The starting design was a 64-residue minibinder that laid two helices against its target, the bacterial protein NIF3 1. The structures and binding effects described here were all computed, not measured.

Target sequence: MYKLNFFVPLEDKESVKEALFSIGVGRYEKYESCSFETLGAGQFKPIKDANPYIGKVNKLEKVQEYKVEMICSDELIKEAIKVLKESHPYEEVAYEVFKMEEF

Starting binder: GLPPERQRELEEAFRKLLEFKKAFWRFYKVLRERGASPEDLDRLMKAHKRIAKYLRRKIREAFQ

Modelled complex:
């Protein structure tokens, strides 16, 4: 079992969630479409040779975004990463994958 | 910014685009459940991403 976390603009959150839920991400026992999300303030400064979706090279940018967290089965994680990338508005998607220990 | 009526039209156009993307992923689910190959599903995802990007750009251009 994996934990998949990703960062997404406010206006794109629901379509990316729909994409992942449609393949079975966020299923746990008798529940589906499970996720947790936190509205936060992201920041970044694009550097030389960046082609930023938002902001300008060498300018610190602060943006509202959601961190979305879902559980994902071992069987789905590779497809889930593809679906995330193809449903996300950015060319470079910020995401994290953690292996969950079972006790 | 845009006049209020044009702003409402722009927002409606993006709402329609969101509906289009949601419908695509529900269709993707159906094909996947019916045994579509990983290669075909990958082509479909990439085609969808290209179309969605194109539509977003055209909506923005129409309301300049």
């Amino acid at each position: 079992m994996y934990k998949l976390n990703f960062f997404v603009p406010l206006e794109d959150k629901e379509s990316v969630k729909e994409a992942l839920f449609s393949i079975g991400v966020g299923r746990y026992e008798k529940y589906e479409s499970c996720s947790f999300e936190t509205l936060g303030a992201g920041q970044f400064k694009p550097i030389k040779d960046a082609n930023p979706y938002i902001g300008k090279v060498n300018k610190l940018e602060k943006v509202q975004e959601y961190k979305v967290e879902m559980i994902c089965s071992d069987e789905l994680i590779k497809e889930a990463i593809k679906v995330l990338k193809e449903s996300h508005p950015y060319e470079e998607v910020a995401y994290e994958v953690f292996k969950m220990e079972e006790f | 910014g845009l006049p209020p009526e044009r702003q409402r039209e722009l927002e409606e156009a993006f709402r329609k685009l969101l509906e289009f993307k949601k419908a695509f992923w529900r269709f993707y689910k159906v094909l996947r459940e019916r045994g579509a190959s990983p290669e075909d599903l990958d082509r479909l995802m990439k085609a969808h991403k290209r179309i969605a990007k194109y539509l977003r750009r055209k909506i923005r251009e129409a309301f300049q």

On the binder's first helix, W25 sat among target E18, A19, V83 and S87. Binder L18 and K21 lay against target S15, K22 and Y28 against E18 and I23 respectively, and K21, R26 and R32 formed salt bridges with target D12, E18 and E79. On the second helix, M45 rested on target K82, V83 and E86, K49 on E86, and K53 and R56 paired with target E91 and D12. Each variant was built on the best design so far, the template, and compared with it.

Following R32->Y, the binder was predicted to bind less tightly. The arginine had lain against target I23 and E79 while pairing with the E79 carboxylate. With tyrosine there was no reliable pose to inspect, but a neutral, rigid ring cannot make that salt bridge, which may explain the loss.

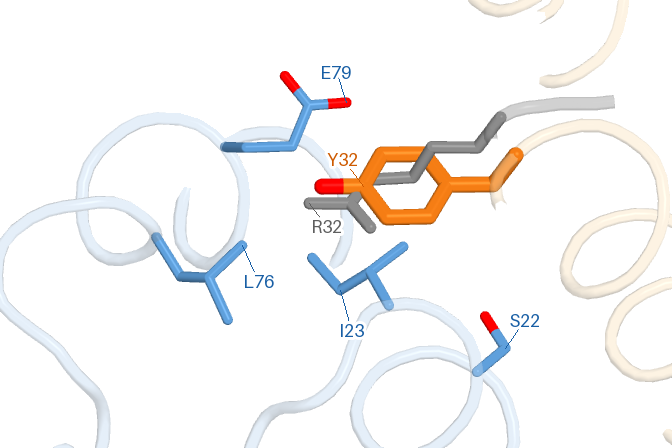
R32->Y near target S22, I23, L76 and E79, with the old side chain in gray, the new one in orange and target residues in blue. The close-ups each come from a single predicted structure, whose polar contacts are dashed; the text counts only contacts that most of the models share.

With M45->I, predicted binding deteriorated sharply, and the complex could not be modelled with confidence. Methionine had stretched across target K82, V83 and E86. Isoleucine is also hydrophobic, but it is shorter and branches next to the backbone, so it probably lacked the reach.

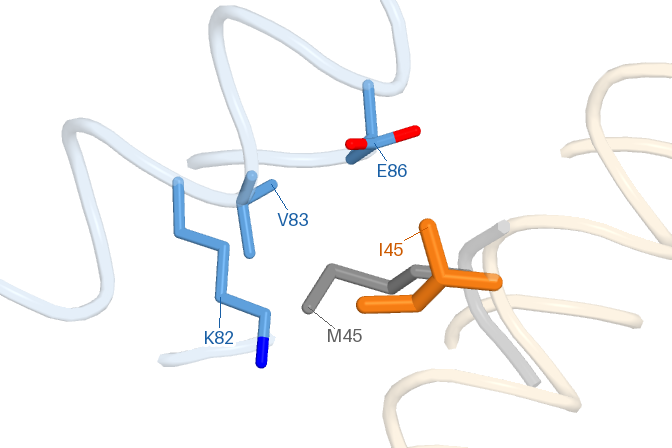
M45->I beside target K82, V83 and E86.

Carrying K22->V, M45->R and K49->R, the binder was expected to attach more firmly. V22 touched target S15 as well as E18. R45 traded methionine's broad packing for a salt bridge with target E86, despite lying near the positive K82, and R49 stayed against E86 while pairing with E91. Elsewhere, binder K29 picked up target E32, and binder Y28 lost I23 and E79. Arginines plausibly suited this acidic patch, though no single mutation could be credited. All three entered the template.

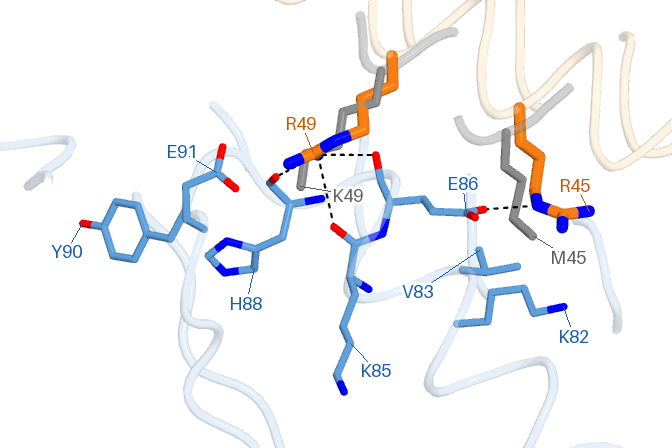
K49->R and M45->R around target K82, V83, K85, E86 and E91.

Binding after L18->R was predicted to improve. Leucine had rested on target S15, whereas arginine only grazed E11, so the contacts did not explain the gain. Extra positive charge near an acidic stretch of the target is one possibility. R18 was carried forward.

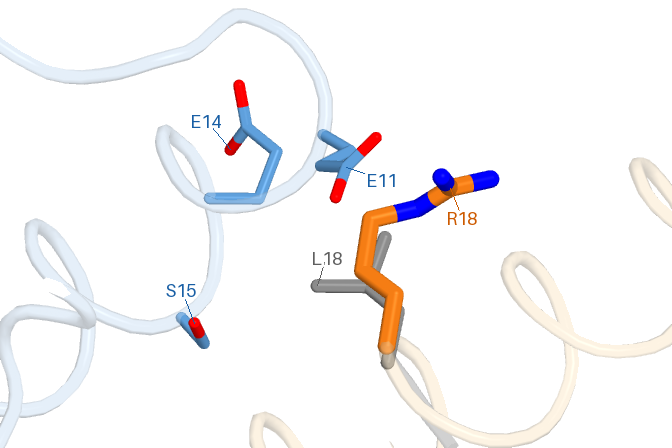
L18->R near target E11, E14 and S15.

In silico, K21->M lowered affinity a great deal. Methionine kept the lysine's packing on target S15 but lost its salt bridge with D12, and binder R56 gave up a hydrogen bond to target Y53. Since the two side chains are similar in length, the charge was probably what mattered.

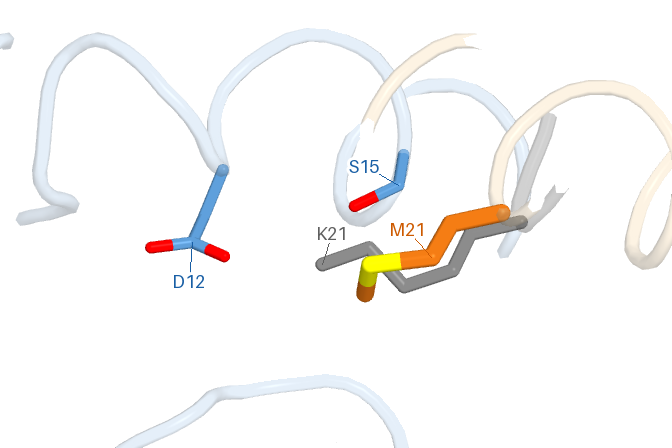
K21->M beside target D12 and S15.

Following L10->R, F14->R and K21->M, the modelled binding was much weaker. Neither new arginine found a stable partner, and M21 left target D12 and S15 for S87. The binder shifted, bringing its R18 onto target E11 and D12 while its V22 came off E14 and E18. K21->M had been very costly alone, and the added charges did not rescue it.

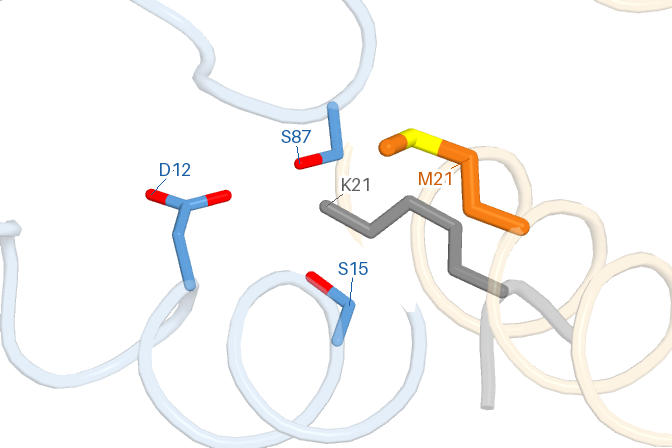
K21->M with target D12, S15 and S87.

With L10->R, F14->R and D42->E, predicted binding deteriorated heavily. Binder D42 had sat close to the like charge of target E86, while E42 made no lasting contact. R10 had no partner either, and R14 only brushed target Y53. The pose moved again, and binder K21, although unmutated, lost target D12 and S15.

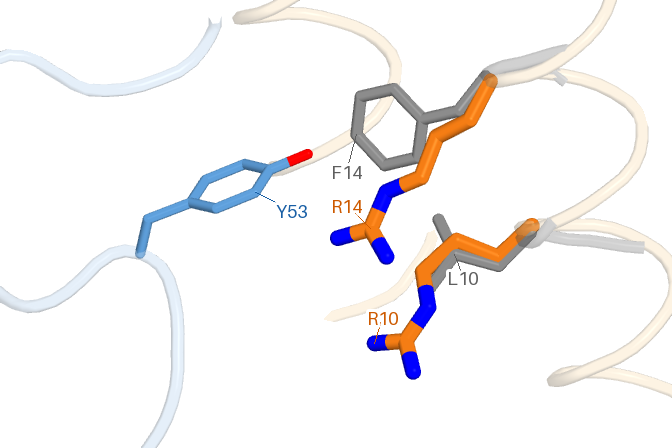
F14->R and L10->R near target Y53, with the old binder laid onto the new pose.

Carrying F14->R alone, the binder was expected to attach about as firmly as the template. Arginine lay against target E11, which phenylalanine had hardly reached, but binder R60 lost a hydrogen bond to target Y53. The two effects may have cancelled, and the template kept F14.

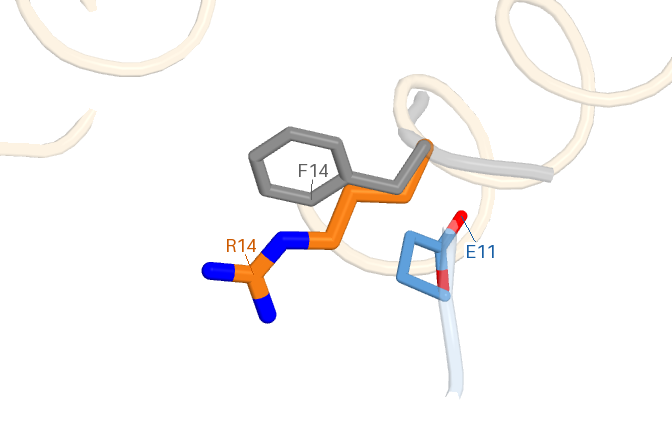
F14->R beside target E11.

Binding after R26->G, K29->W and R49->H was computed to be greatly reduced, with no dependable pose. In the template, these residues had paired with target E18, E32 and E91 respectively, and R49 had also hydrogen-bonded to the target backbone at K85, E86 and H88. None of the replacements is reliably positive, and glycine tends to destabilize helices, so there were several possible causes.

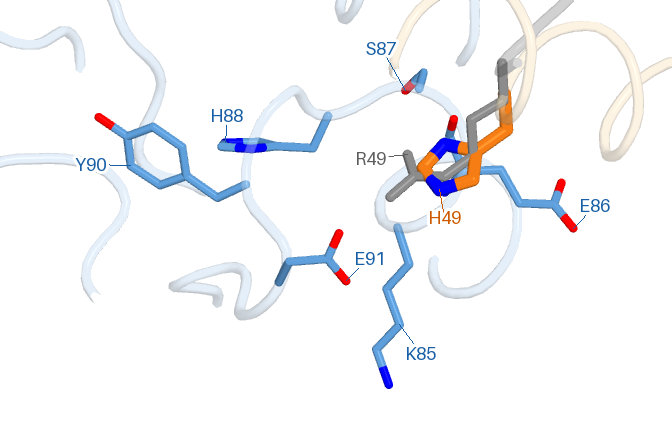
R49->H near target K85, E86, H88 and E91.

In silico, V22->Y cut affinity severely and left the binder's placement uncertain. Valine had nestled against target E14, S15 and E18. A tyrosine ring was probably too bulky for a spot so close to the target helix.

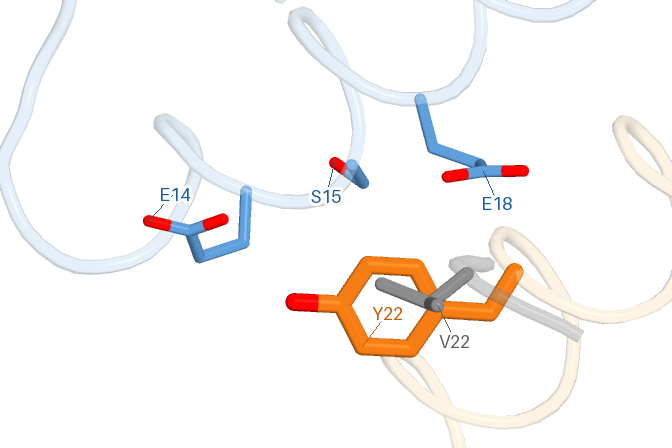
V22->Y against target E14, S15 and E18.

Following L10->R and F14->R, the binder was predicted to bind less tightly. R14 lay on target E11 and binder R60 lost Y53, just as with F14->R alone, which had been neutral. That pointed to L10->R, even though neither residue at position 10 had a steady target contact and binder D42 gained a salt bridge with target K82. The leucine may have supported the binder's own fold.

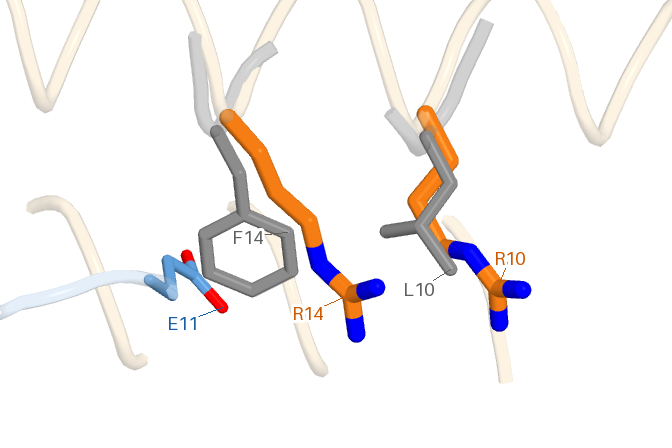
F14->R and L10->R, shown with target E11.

With R26->L and K29->D, predicted binding deteriorated steeply, and no trustworthy pose emerged. Leucine could not replace the salt bridge from R26 to target E18. K29 had rested on target S22 and paired with E32, despite the nearby target R27, and aspartate reversed its charge. Either mutation could have been responsible.

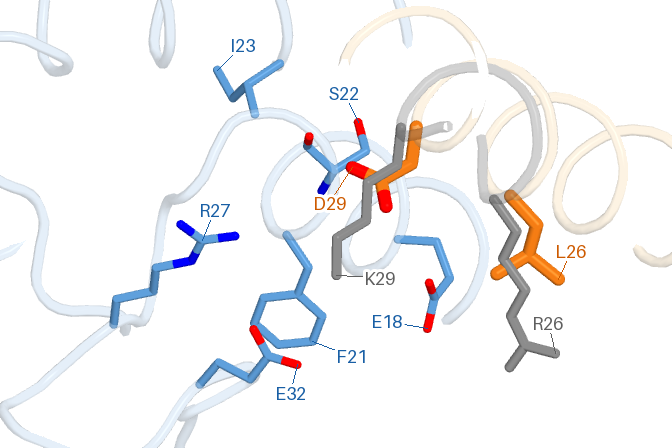
K29->D and R26->L near target E18, S22, R27 and E32.

Carrying F14->R, R18->S and D42->E, the binder was expected to hold on about as firmly as before. R14 formed a salt bridge with target E11, which S18 only grazed, as R18 had. E42 paired with target K82 but stayed near the like charge of E86. Binder R45 and R49 gained salt bridges while R32 and K53 lost theirs, so the pairings seemed to be reshuffled with no net benefit. The template was unchanged.

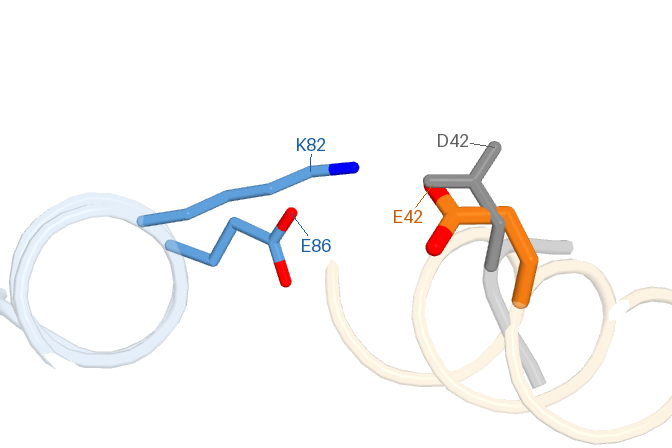
D42->E near target K82 and E86.

Binding after V22->K and R45->L was predicted to be far weaker, and the pose was unreliable. Lysine, the original residue at 22, replaced valine's compact contact with target E14, S15 and E18, while leucine removed the charge that had paired with target E86. This fitted the idea that a shorter, branched hydrophobe suits position 45 poorly, though the two mutations were not separated.

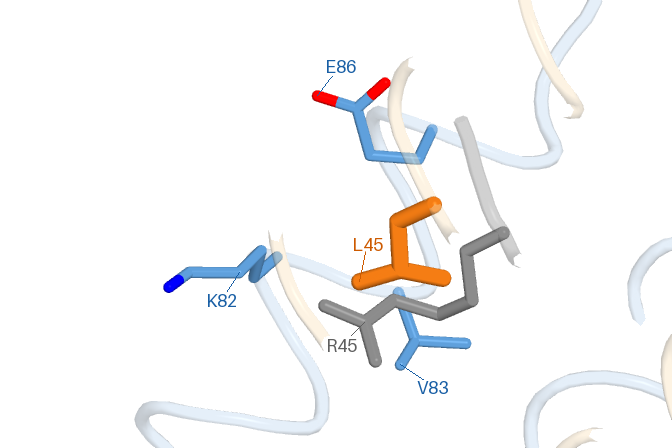
R45->L beside target K82, V83 and E86.

In silico, R26->H with R49->Q lowered affinity substantially. H26 made a hydrogen bond to target E18 in place of the arginine's packing and salt bridge. Q49 still lay on target E86 and bonded to its backbone, but lost E91 and the backbone at K85 and H88. Neutral polar groups appeared to be poor substitutes at one or both sites.

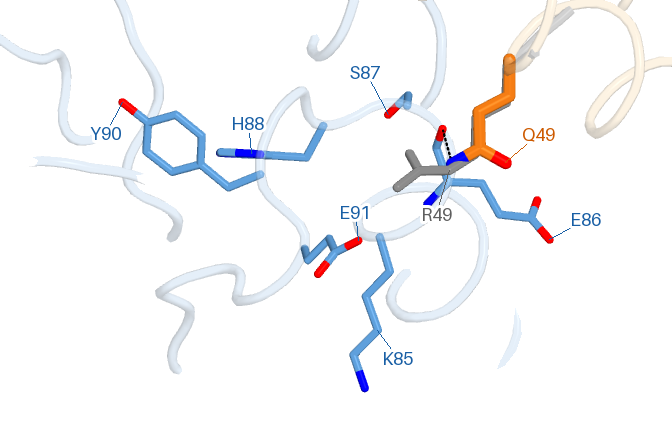
R49->Q near target K85, E86, H88 and E91.

Following F14->R and V22->I, the binder was predicted to bind more tightly. R14 formed a salt bridge with target E11, and I22 covered target E14, S15 and E18, as valine had. Binder K21 regained a hydrogen bond to target S15, while R60 lost its bond to Y53. Since F14->R alone had been neutral, isoleucine's extra carbon probably improved the fit, by itself or together with R14. Both mutations joined the template.

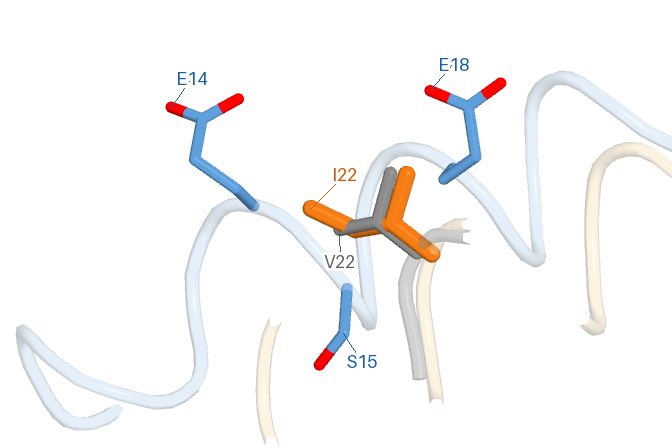
V22->I against target E14, S15 and E18.

With K53->E, predicted binding deteriorated drastically. Lysine had paired with target E91, whereas glutamate found no stable partner and was presumably repelled. The whole binder shifted, and its K21, on the other helix, lost target D12 and S15. A single charge reversal had thus disturbed both helices' contacts.

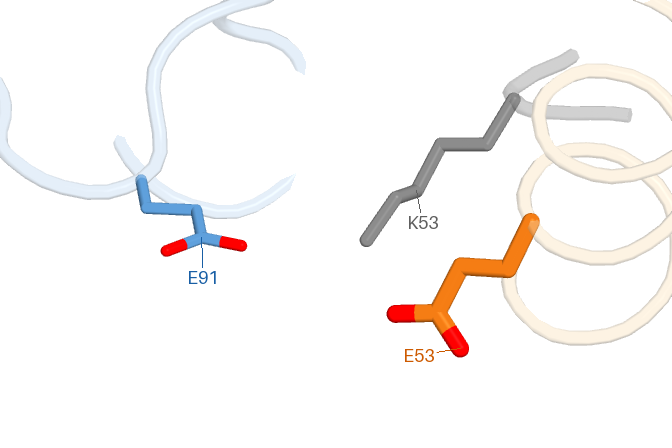
K53->E near target E91.

Carrying R14->F, R45->M and R49->K, all returns to the starting residues, the binder was expected to attach much less firmly. M45 recovered its packing on target K82, V83 and E86, and K49 bonded to the K85 backbone. However, the salt bridges from positions 14 and 45 to target E11 and E86 were gone, as was the one from binder K29 to target E32. For this group, charge pairing seemed to be worth more than the restored packing.

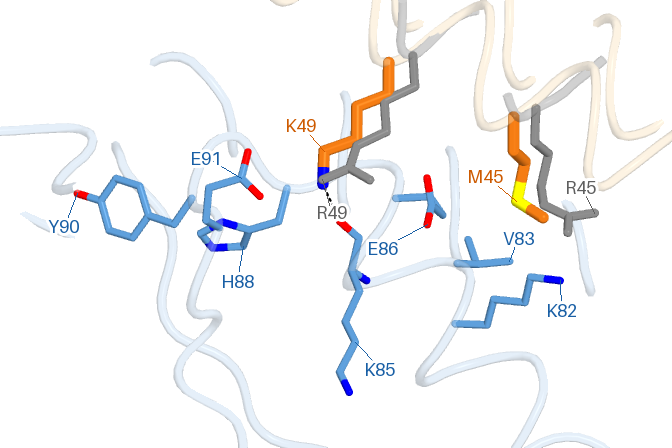
R45->M and R49->K around target K82, V83, K85, E86 and E91.

Binding after R26->Q, E33->Q and R56->F was computed to be reduced. Q26 still lay against target E18 but without a salt bridge, and Q33 lost a marginal contact with target R27. F56 kept the packing on target Y53, but not the arginine's hydrogen bond to it or its salt bridges with E11 and D12. The lost charges were the likely cost, though their shares could not be told apart.

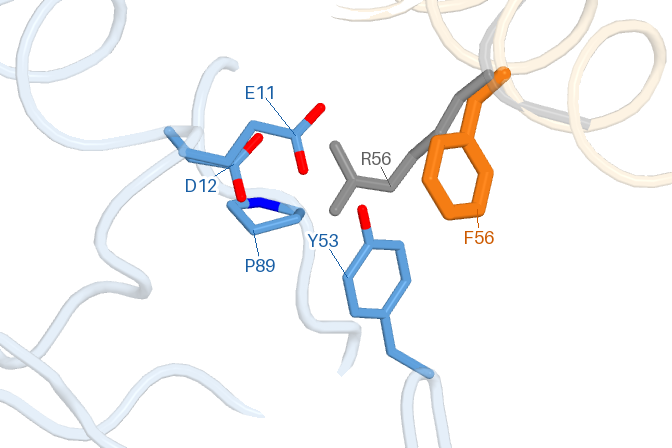
R56->F near target E11, D12, Y53 and P89.

The best design overall was therefore the template carrying F14->R, L18->R, K22->I, M45->R and K49->R. It was predicted to bind far better than the start, with a confidently modelled interface.

Final binder: GLPPERQRELEEARRKLREFKIAFWRFYKVLRERGASPEDLDRLRKAHRRIAKYLRRKIREAFQ

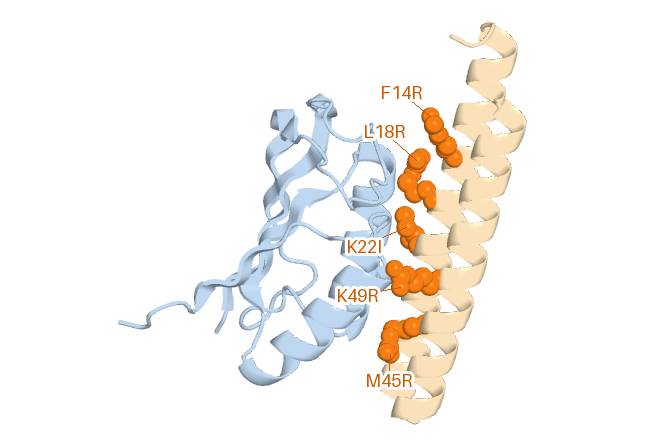
The final complex, with the target in pale blue, the binder in pale orange and side chains that differ from the start as orange spheres.

For this target, the predictions favored a small hydrophobic center surrounded by long, positive side chains. In the center, binder W25 lay on target E18, A19, S22, V83 and S87, though it was never varied. Position 22 did best with a compact aliphatic residue such as isoleucine against target E14, S15 and E18.

Around that center, single mutations gave the clearest support for binder K21 facing target D12, R32 facing E79 and K53 facing E91. Combined mutations also favored keeping binder R26 at target E18, K29 at E32, R45 and R49 at E86, and R56 at E11, D12 and Y53. Arginine at binder position 18 helped without a clear contact, and at 14 it paid off only alongside I22.

The predictions argued against neutralizing or reversing the charges that met the target's acidic residues, placing a bulky ring at binder position 22, or putting isoleucine, and perhaps leucine, at 45. Nor did they reward positive charge everywhere: every variant with arginine in place of binder L10, where it had no target partner, was predicted to bind worse.